Interviewer: An aspartate stands out among the nonpolar loop residues of this site on 5-carboxymethyl-2-hydroxymuconate Delta-isomerase, from Gammaproteobacteria.

The target is: MPHLTIEYSKNIENDIEINDLVQAMHNSAASIDALPIGGLRTRAVARKHFLVADGHSSNTFVNVALRIAPGRSEGIKKEAGEKLFLTLKKFFSEFSDSNPVALSFEIQELDANLRWKDSNIREHMKKRSE

The starting minibinder is: SSGLTKEEILAELKRLYDEMLVILNDPHAPENNKRQARRGKRSIREIKRKALAGPLTEKQEKRYAFLAQYLDNLIKIHKRLQAMRAAAQ

Structure prediction before any mutation:
Amino acid sequence: MPHLTIEYSKNIENDIEINDLVQAMHNSAASIDALPIGGLRTRAVARKHFLVADGHSSNTFVNVALRIAPGRSEGIKKEAGEKLFLTLKKFFSEFSDSNPVALSFEIQELDANLRWKDSNIREHMKKRSE
Amino acid sequence: SSGLTKEEILAELKRLYDEMLVILNDPHAPENNKRQARRGKRSIREIKRKALAGPLTEKQEKRYAFLAQYLDNLIKIHKRLQAMRAAAQ
Repeated sequence: MPHLTIEYSKNIENDIEINDLVQAMHNSAASIDALPIGGLRTRAVARKHFLVADGHSSNTFVNVALRIAPGRSEGIKKEAGEKLFLTLKKFFSEFSDSNPVALSFEIQELDANLRWKDSNIREHMKKRSE
Repeated sequence: SSGLTKEEILAELKRLYDEMLVILNDPHAPENNKRQARRGKRSIREIKRKALAGPLTEKQEKRYAFLAQYLDNLIKIHKRLQAMRAAAQ
């Protein structure tokens, strides 16, 4: 665990390869030492039914949330968030020249004690490296 | 905006290209990362050709900036995975 969740208005799909967005955000998060790569899970979901601001049909949004366990310093979290948001901004830089888009990012810390997980992914990563 | 010199762009593209070869030649690199490295090599060649032909347009500069950041992250991932493999030995 970290969880990196991308939620977007479906109308960006006319111009954006969503798998490229998922890959760019995953790579950005996986490059951050404070985020364990073996627990990182990145995904995107389209919203078909949405309104942005005044409701104009050309308006788009992309929201990204990073969910992590508590315990990292505020400085580490801020640095990670700034890197991830910069990646998001750069990905949409060309798109935003011609299209209205609302980009947002937040970090959500999970409860320290209300988390359950069972994963063998790291074990398989170790086996592949032997 | 034209904040980058031709020489700066070409030098960075060469560095990135050499790093893509490092990934591609590593037998332990995941196939998805090798696929990204191959795509990266093609994108580098395309931007290099445009940079040699003349000053990049603002649109081309944005594409360069995104590509450079993307491939730099891929390089960092590659190094993290190598370190994890070394620690598992």

How do they meet?

Designer: Every structure and outcome here is computed, not measured. The binder's third helix lies across the target's helices and reaches that aspartate, Asp33, while its second helix adds polar contacts.

Interviewer: What does Gln36Arg + Lys62Gln + Ala65Glu do to the binder?

Designer: It brings a large predicted loss. In the starting design, Gln36 in helix 2 hydrogen-bonds to target Asn27, and Lys62 in helix 3 pairs with target Asp97. The variant has no reliable placement. Removing that positive charge while adding an acid nearby may contribute.

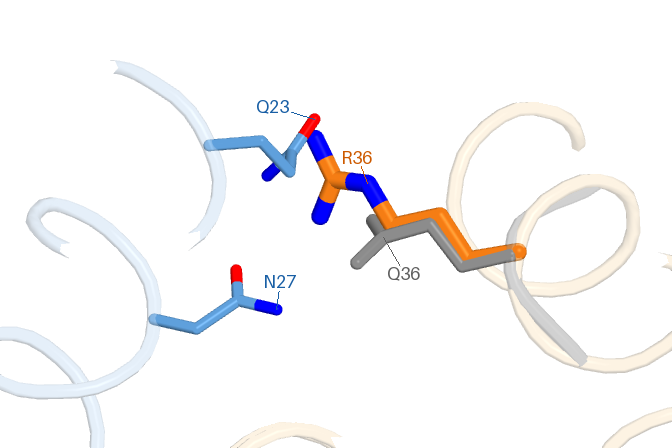
Gln36Arg overlaid on the earlier pose, with the old side chain gray, the new one orange, and target Gln23 and Asn27 blue. These views use one predicted model apiece and draw its polar contacts as dashes; the text follows the consensus of the predictions, so the two can differ.

Interviewer: And Ile77Tyr + Arg80Asp + Arg85Gln + Ala88Trp, late in helix 3?

Designer: That scores far below the start. Arg80 donates hydrogen bonds to the backbone of target Ala30, Ile32 and Leu35, and forms a salt bridge with Asp33. Aspartate can do neither and probably repels Asp33, which may explain why no convincing complex emerges.

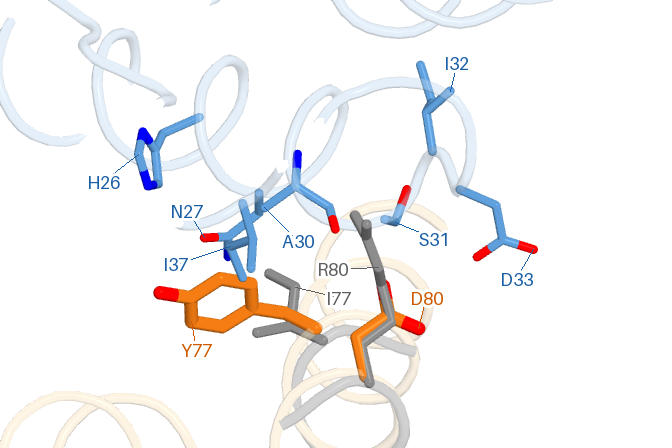
Arg80Asp and Ile77Tyr overlaid on the earlier pose, near target Asn27, Ala30 and Asp33.

Interviewer: What about Lys59Asn + Arg63Pro + Ile77Val + Arg80Met?

Designer: Predicted affinity decreases sharply, and the docking becomes uncertain. Lys59 and Arg63 both pair with target Glu94, and neither replacement is charged. Proline may also disrupt helix 3, while methionine cannot supply arginine's hydrogen bonds.

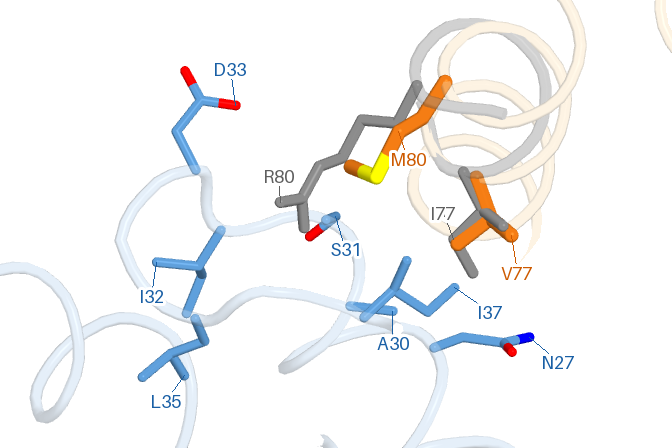
Arg80Met and Ile77Val beside target Asn27, Ala30 and Asp33.

Interviewer: How does His28Met + Lys59Glu + Phe66Leu + Ile77Leu fare?

Designer: It is far inferior by the score, so the start remains the current lead. Phe66 rests against target Ala24, Lys90 and Phe91, a patch leucine may fill poorly, and Glu59 would face the like charge of target Glu94. Without a dependable pose, both explanations are inferences.

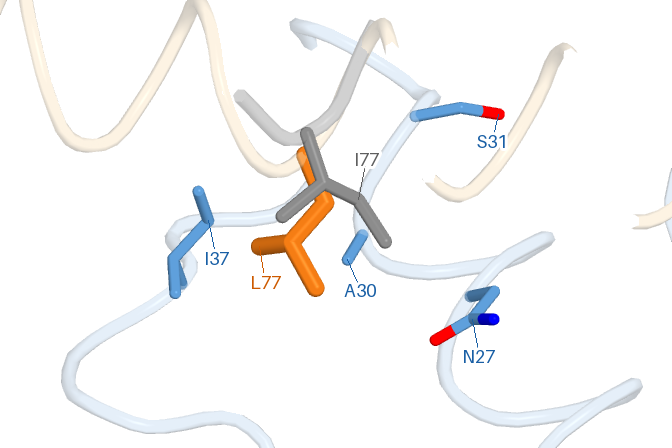
Ile77Leu near target Asn27, Ala30, Ser31 and Ile37.

Interviewer: And Leu4Met + Ile9Leu + Gln69Val?

Designer: Predicted affinity increases, making this the current lead. Position 69 in helix 3 gives up a hydrogen bond to target Thr87 but still touches Lys90. Valine may suit that lysine's hydrocarbon stem. However, positions 4 and 9, off the interface in a loop and helix 1, change too, so no single swap earns the credit.

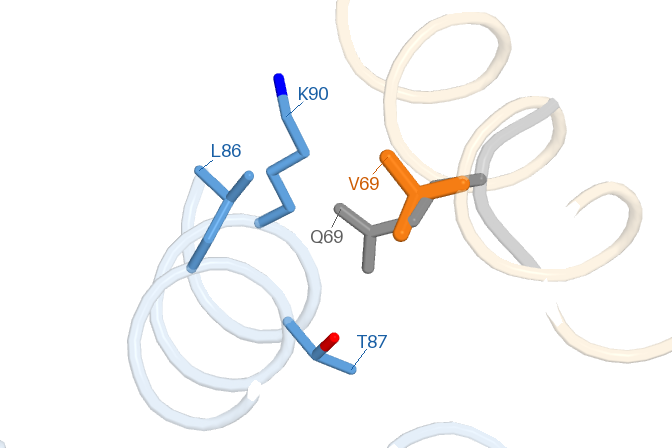
Gln69Val beside target Leu86, Thr87 and Lys90.

Interviewer: What follows from Lys59Glu + Phe66Arg + Tyr70Ile + Arg80Lys?

Designer: The modelled interaction gets much weaker, with no settled arrangement. Both aromatic rings lying against target Ala24 disappear, and an acid again replaces a partner of target Glu94. Putting arginine's charge into phenylalanine's largely nonpolar patch is plausibly costly.

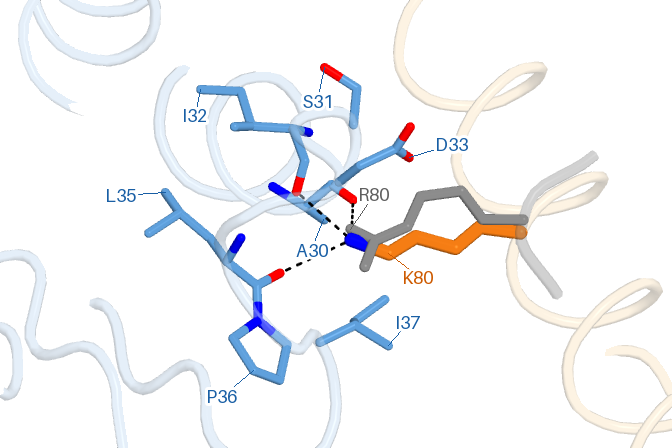
Arg80Lys beside target Ala30, Ile32, Asp33 and Leu35.

Interviewer: How about Phe66Tyr + Asn73Gln + Leu81Lys?

Designer: This step scores far below the current lead and cannot be placed reliably. Asn73, midway along helix 3, hydrogen-bonds to target Ser31 and Lys83, and glutamine may be too long there. The other swaps add a hydroxyl near target Phe91 and a charge near target Ile37, both nonpolar residues.

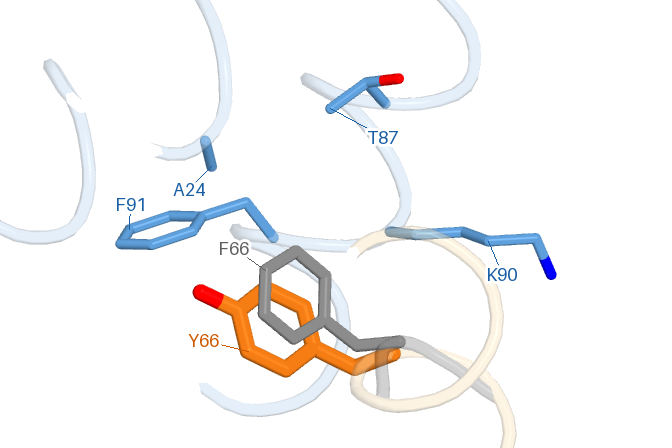
Phe66Tyr overlaid on the earlier pose, among target Ala24, Thr87, Lys90 and Phe91.

Interviewer: And Lys59Arg + Tyr70Phe + Asn73Leu?

Designer: It gives a large predicted loss, leaving the pose unresolved. The first two swaps preserve a charge and a ring, whereas leucine cannot make Asn73's side-chain hydrogen bonds. That makes position 73 a suspect, though it is not isolated.

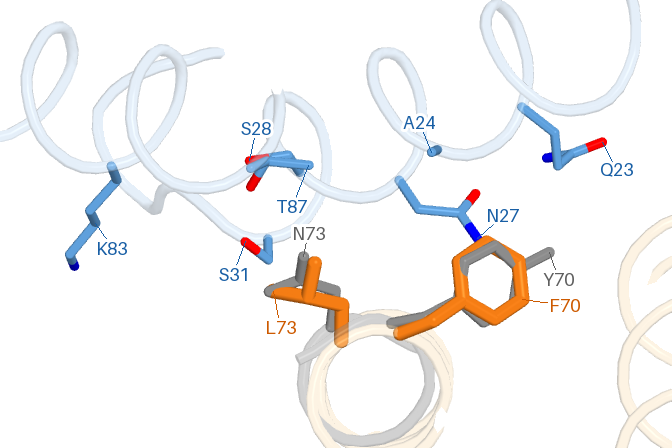
Asn73Leu and Tyr70Phe near target Ala24, Asn27, Ser31 and Lys83.

Interviewer: What does Asn32Leu + Ile77Ser + Arg80Gly + Ala88Leu do?

Designer: Predicted affinity decreases steeply, and no clear binding mode remains. Serine offers less surface than Ile77 to target Asn27, Ala30 and Ser31. Glycine removes the side chain that reaches into the target loop and may also loosen helix 3.

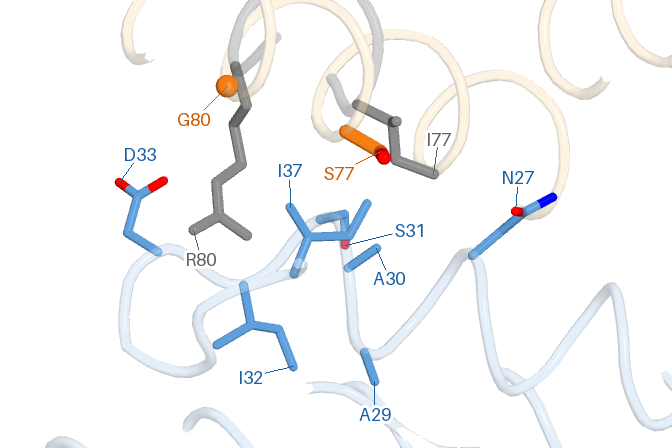
Arg80Gly and Ile77Ser near target Asn27, Ala30 and Asp33.

Interviewer: And Asn32Ser + Ile77Tyr + Lys79Arg + Arg80Lys?

Designer: That scores above the current lead and replaces it. Tyr77 reaches target Ile37 while keeping contact with Asn27 and Ala30. Lys80 retains most of the backbone hydrogen bonds but loses target Asp33, and Ser32 lets go of target Gln23. Arg79 makes no lasting contact. Elsewhere, binder Tyr70 gains a hydrogen bond to target Asn27, and binder Asn73 trades target Lys83 for Thr87. The ring at 77 may offset the losses, but these swaps come together.

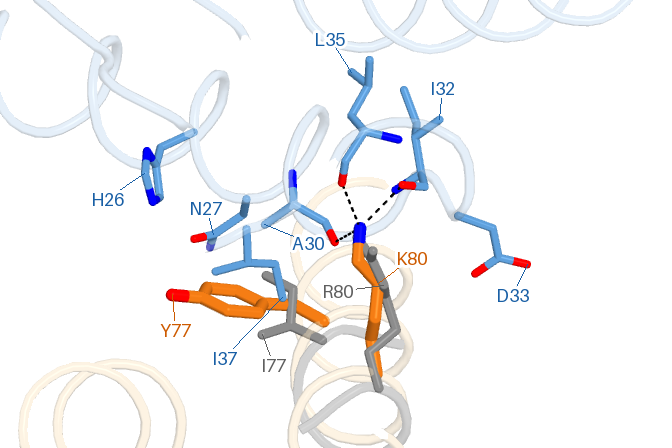
Arg80Lys and Ile77Tyr with target His26, Ala30, Asp33 and Ile37.

Interviewer: What about Glu12Asp + Gly40Ala + Lys41Leu?

Designer: The score is essentially unchanged, so they are not kept. These positions in helices 1 and 2 have no persistent target contact before or after.

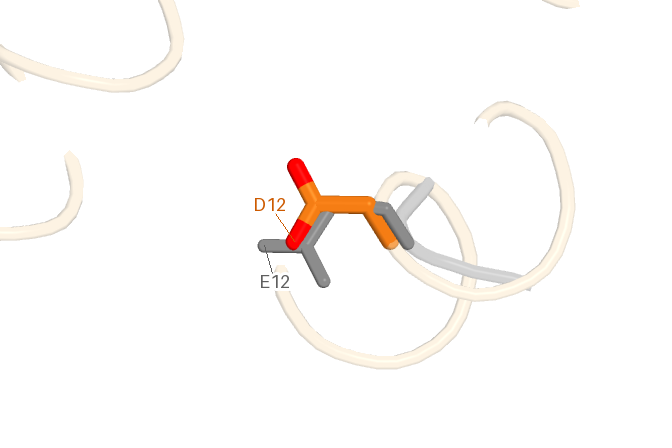
Glu12Asp, with no target residue near enough to draw.

Interviewer: And Glu12Asp + Val22Glu + Met84Gln?

Designer: It scores about level with the current lead, which stays. Both helix 1 positions lie off the interface. Met84 in helix 3 only grazes target Ile37 and Met125, and glutamine still brushes Ile37, so little seems at stake.

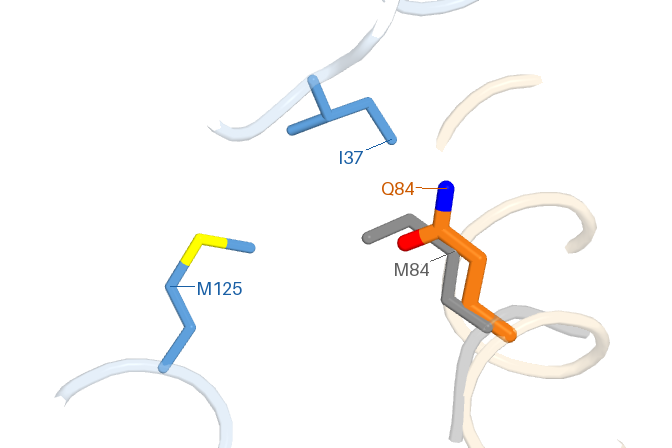
Met84Gln near target Ile37 and Met125.

Interviewer: How does Tyr70His fare alone?

Designer: Predicted affinity holds about steady, and tyrosine stays. Histidine keeps contact with target Ala24 but loses Gln23 and the hydrogen bond to Asn27. Those may be dispensable, or offset as binder Tyr77 picks up target His26.

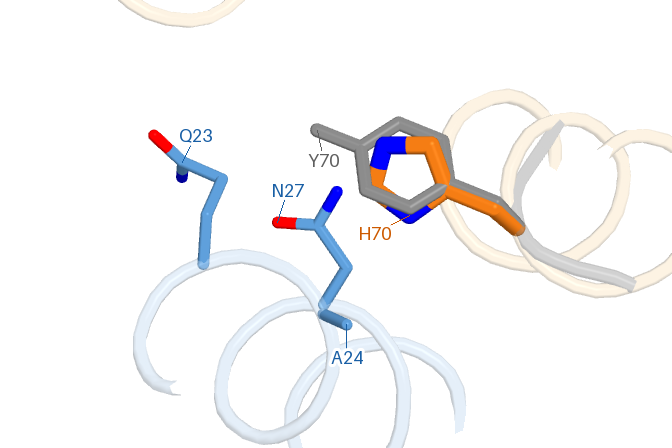
Tyr70His beside target Gln23, Ala24 and Asn27.

Interviewer: What of Glu12Asp + Asn33His + Gly40Ala, in helices 1 and 2?

Designer: The modelled interaction gets stronger, and all three carry forward. None makes a steady target contact, so direct contacts do not explain it. Elsewhere, binder Tyr77 gains target His26 and binder Lys80 gains target Ser31, while Tyr70 loses its hydrogen bond. Only Asn33His is previously untried, but no variant isolates it.

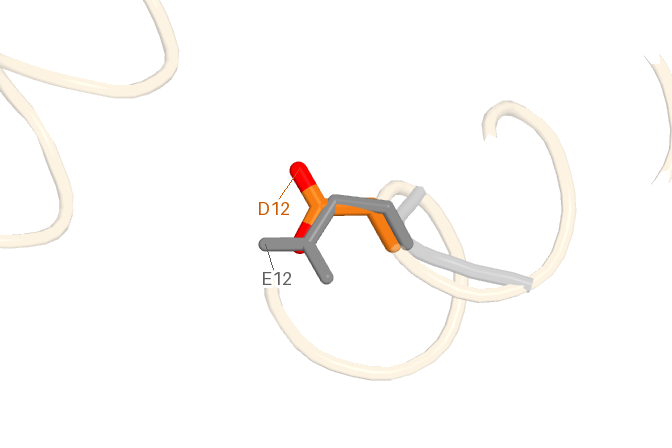
Glu12Asp, shown with no target residue in range.

Interviewer: And Lys80Arg?

Designer: It is superior by the score and becomes the current lead. Arginine keeps lysine's bonds to the backbone of target Ala30, Ile32 and Leu35, and adds both a backbone bond and a salt bridge with Asp33. Binder Lys76 now pairs with that aspartate too. This swap is isolated, and the likely reason is that arginine's broad, flat tip reaches more oxygens at once than lysine's amine.

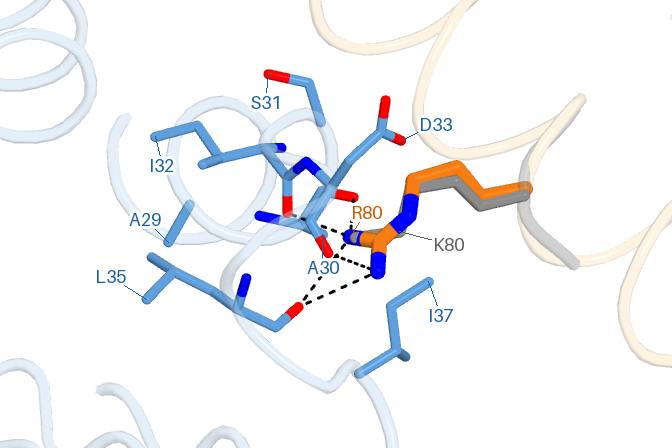
Lys80Arg with target Ala30, Ile32, Asp33 and Leu35.

Interviewer: What happens with Tyr70Ile?

Designer: It brings a predicted loss and is dropped. Tyrosine sits against target Ala24, which isoleucine hardly reaches. Binder Phe66 also loses that alanine, and binder Asn73 loses its packing against target Ser31. Since histidine is tolerated, a flat ring may fit here better than a branched chain.

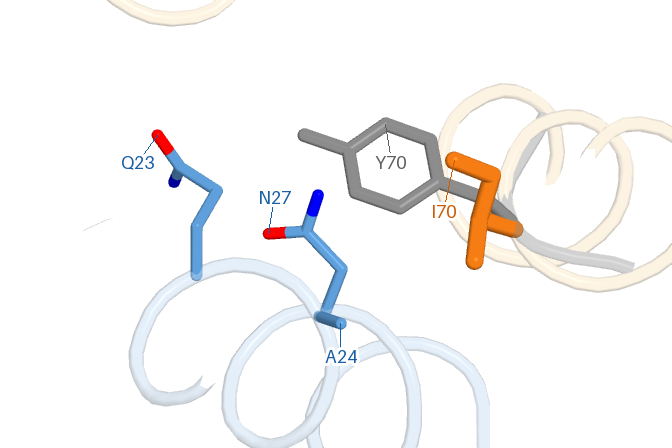
Tyr70Ile beside target Gln23, Ala24 and Asn27.

Interviewer: And His28Asp, in a binder loop?

Designer: The score hardly moves, so the current lead stands. Histidine only skims target Ser129, and aspartate's loss of that touch appears unimportant.

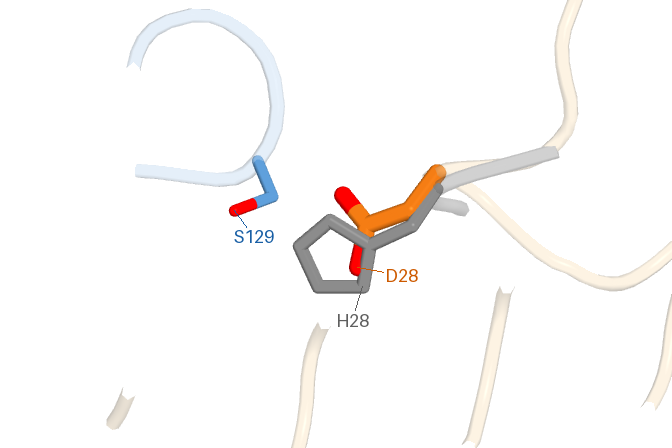
His28Asp near target Ser129.

Interviewer: How about Val69Glu + Tyr77Leu + Arg80Lys?

Designer: It is far inferior by the score, with no trustworthy pose. Leucine cannot reproduce Tyr77's hydrogen bond to target His26, glutamate puts a charge where Val69 meets target Thr87, and lysine reverses the isolated gain at 80. Any of them could contribute.

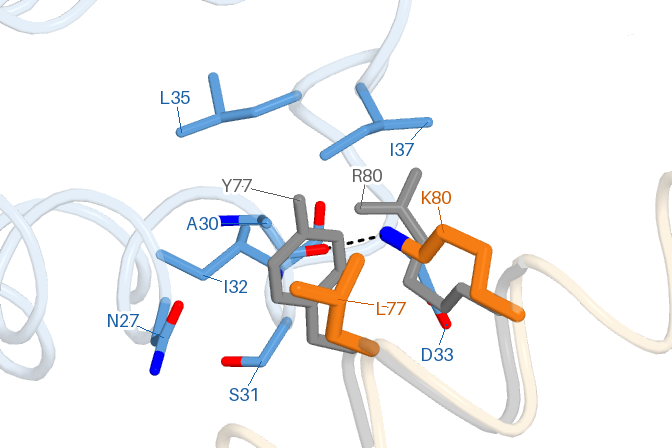
Arg80Lys and Tyr77Leu near target Asn27, Ala30, Asp33 and Ile37.

Interviewer: Which design comes out best?

Designer: The one from the Lys80Arg step, which scores far above the start and has a confidently predicted interface. It carries Leu4Met + Ile9Leu + Glu12Asp + Asn32Ser + Asn33His + Gly40Ala + Gln69Val + Ile77Tyr + Lys79Arg, with the original Arg80 restored.

Its sequence is: SSGMTKEELLADLKRLYDEMLVILNDPHAPESHKRQARRAKRSIREIKRKALAGPLTEKQEKRYAFLAVYLDNLIKYHRRLQAMRAAAQ

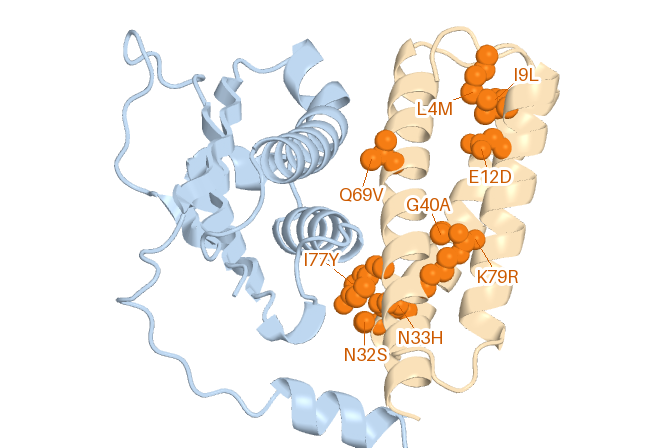
The final complex, with the target pale blue, the binder pale orange, and side chains that differ from the start as orange spheres.

Interviewer: So what does this target want from a binder?

Designer: The predictions favor an interface carried mainly by helix 3. The clearest preferences, from single swaps, are arginine at 80 for the target's Asp33 loop and a ring at 70 against target Ala24.

Combined swaps suggest, less firmly, tyrosine at 77 spanning target His26 and Ile37, asparagine at 73 near target Ser31 and Thr87, and phenylalanine at 66 against target Phe91, with valine acceptable at 69. Positive side chains at 59, 62 and 63 complement target Glu94 and Asp97.

The predictions disfavor designs that put acids opposite those acidic residues, introduce proline or glycine into helix 3, or strip position 80 of its hydrogen-bond donors. Positions off the interface appear much more forgiving.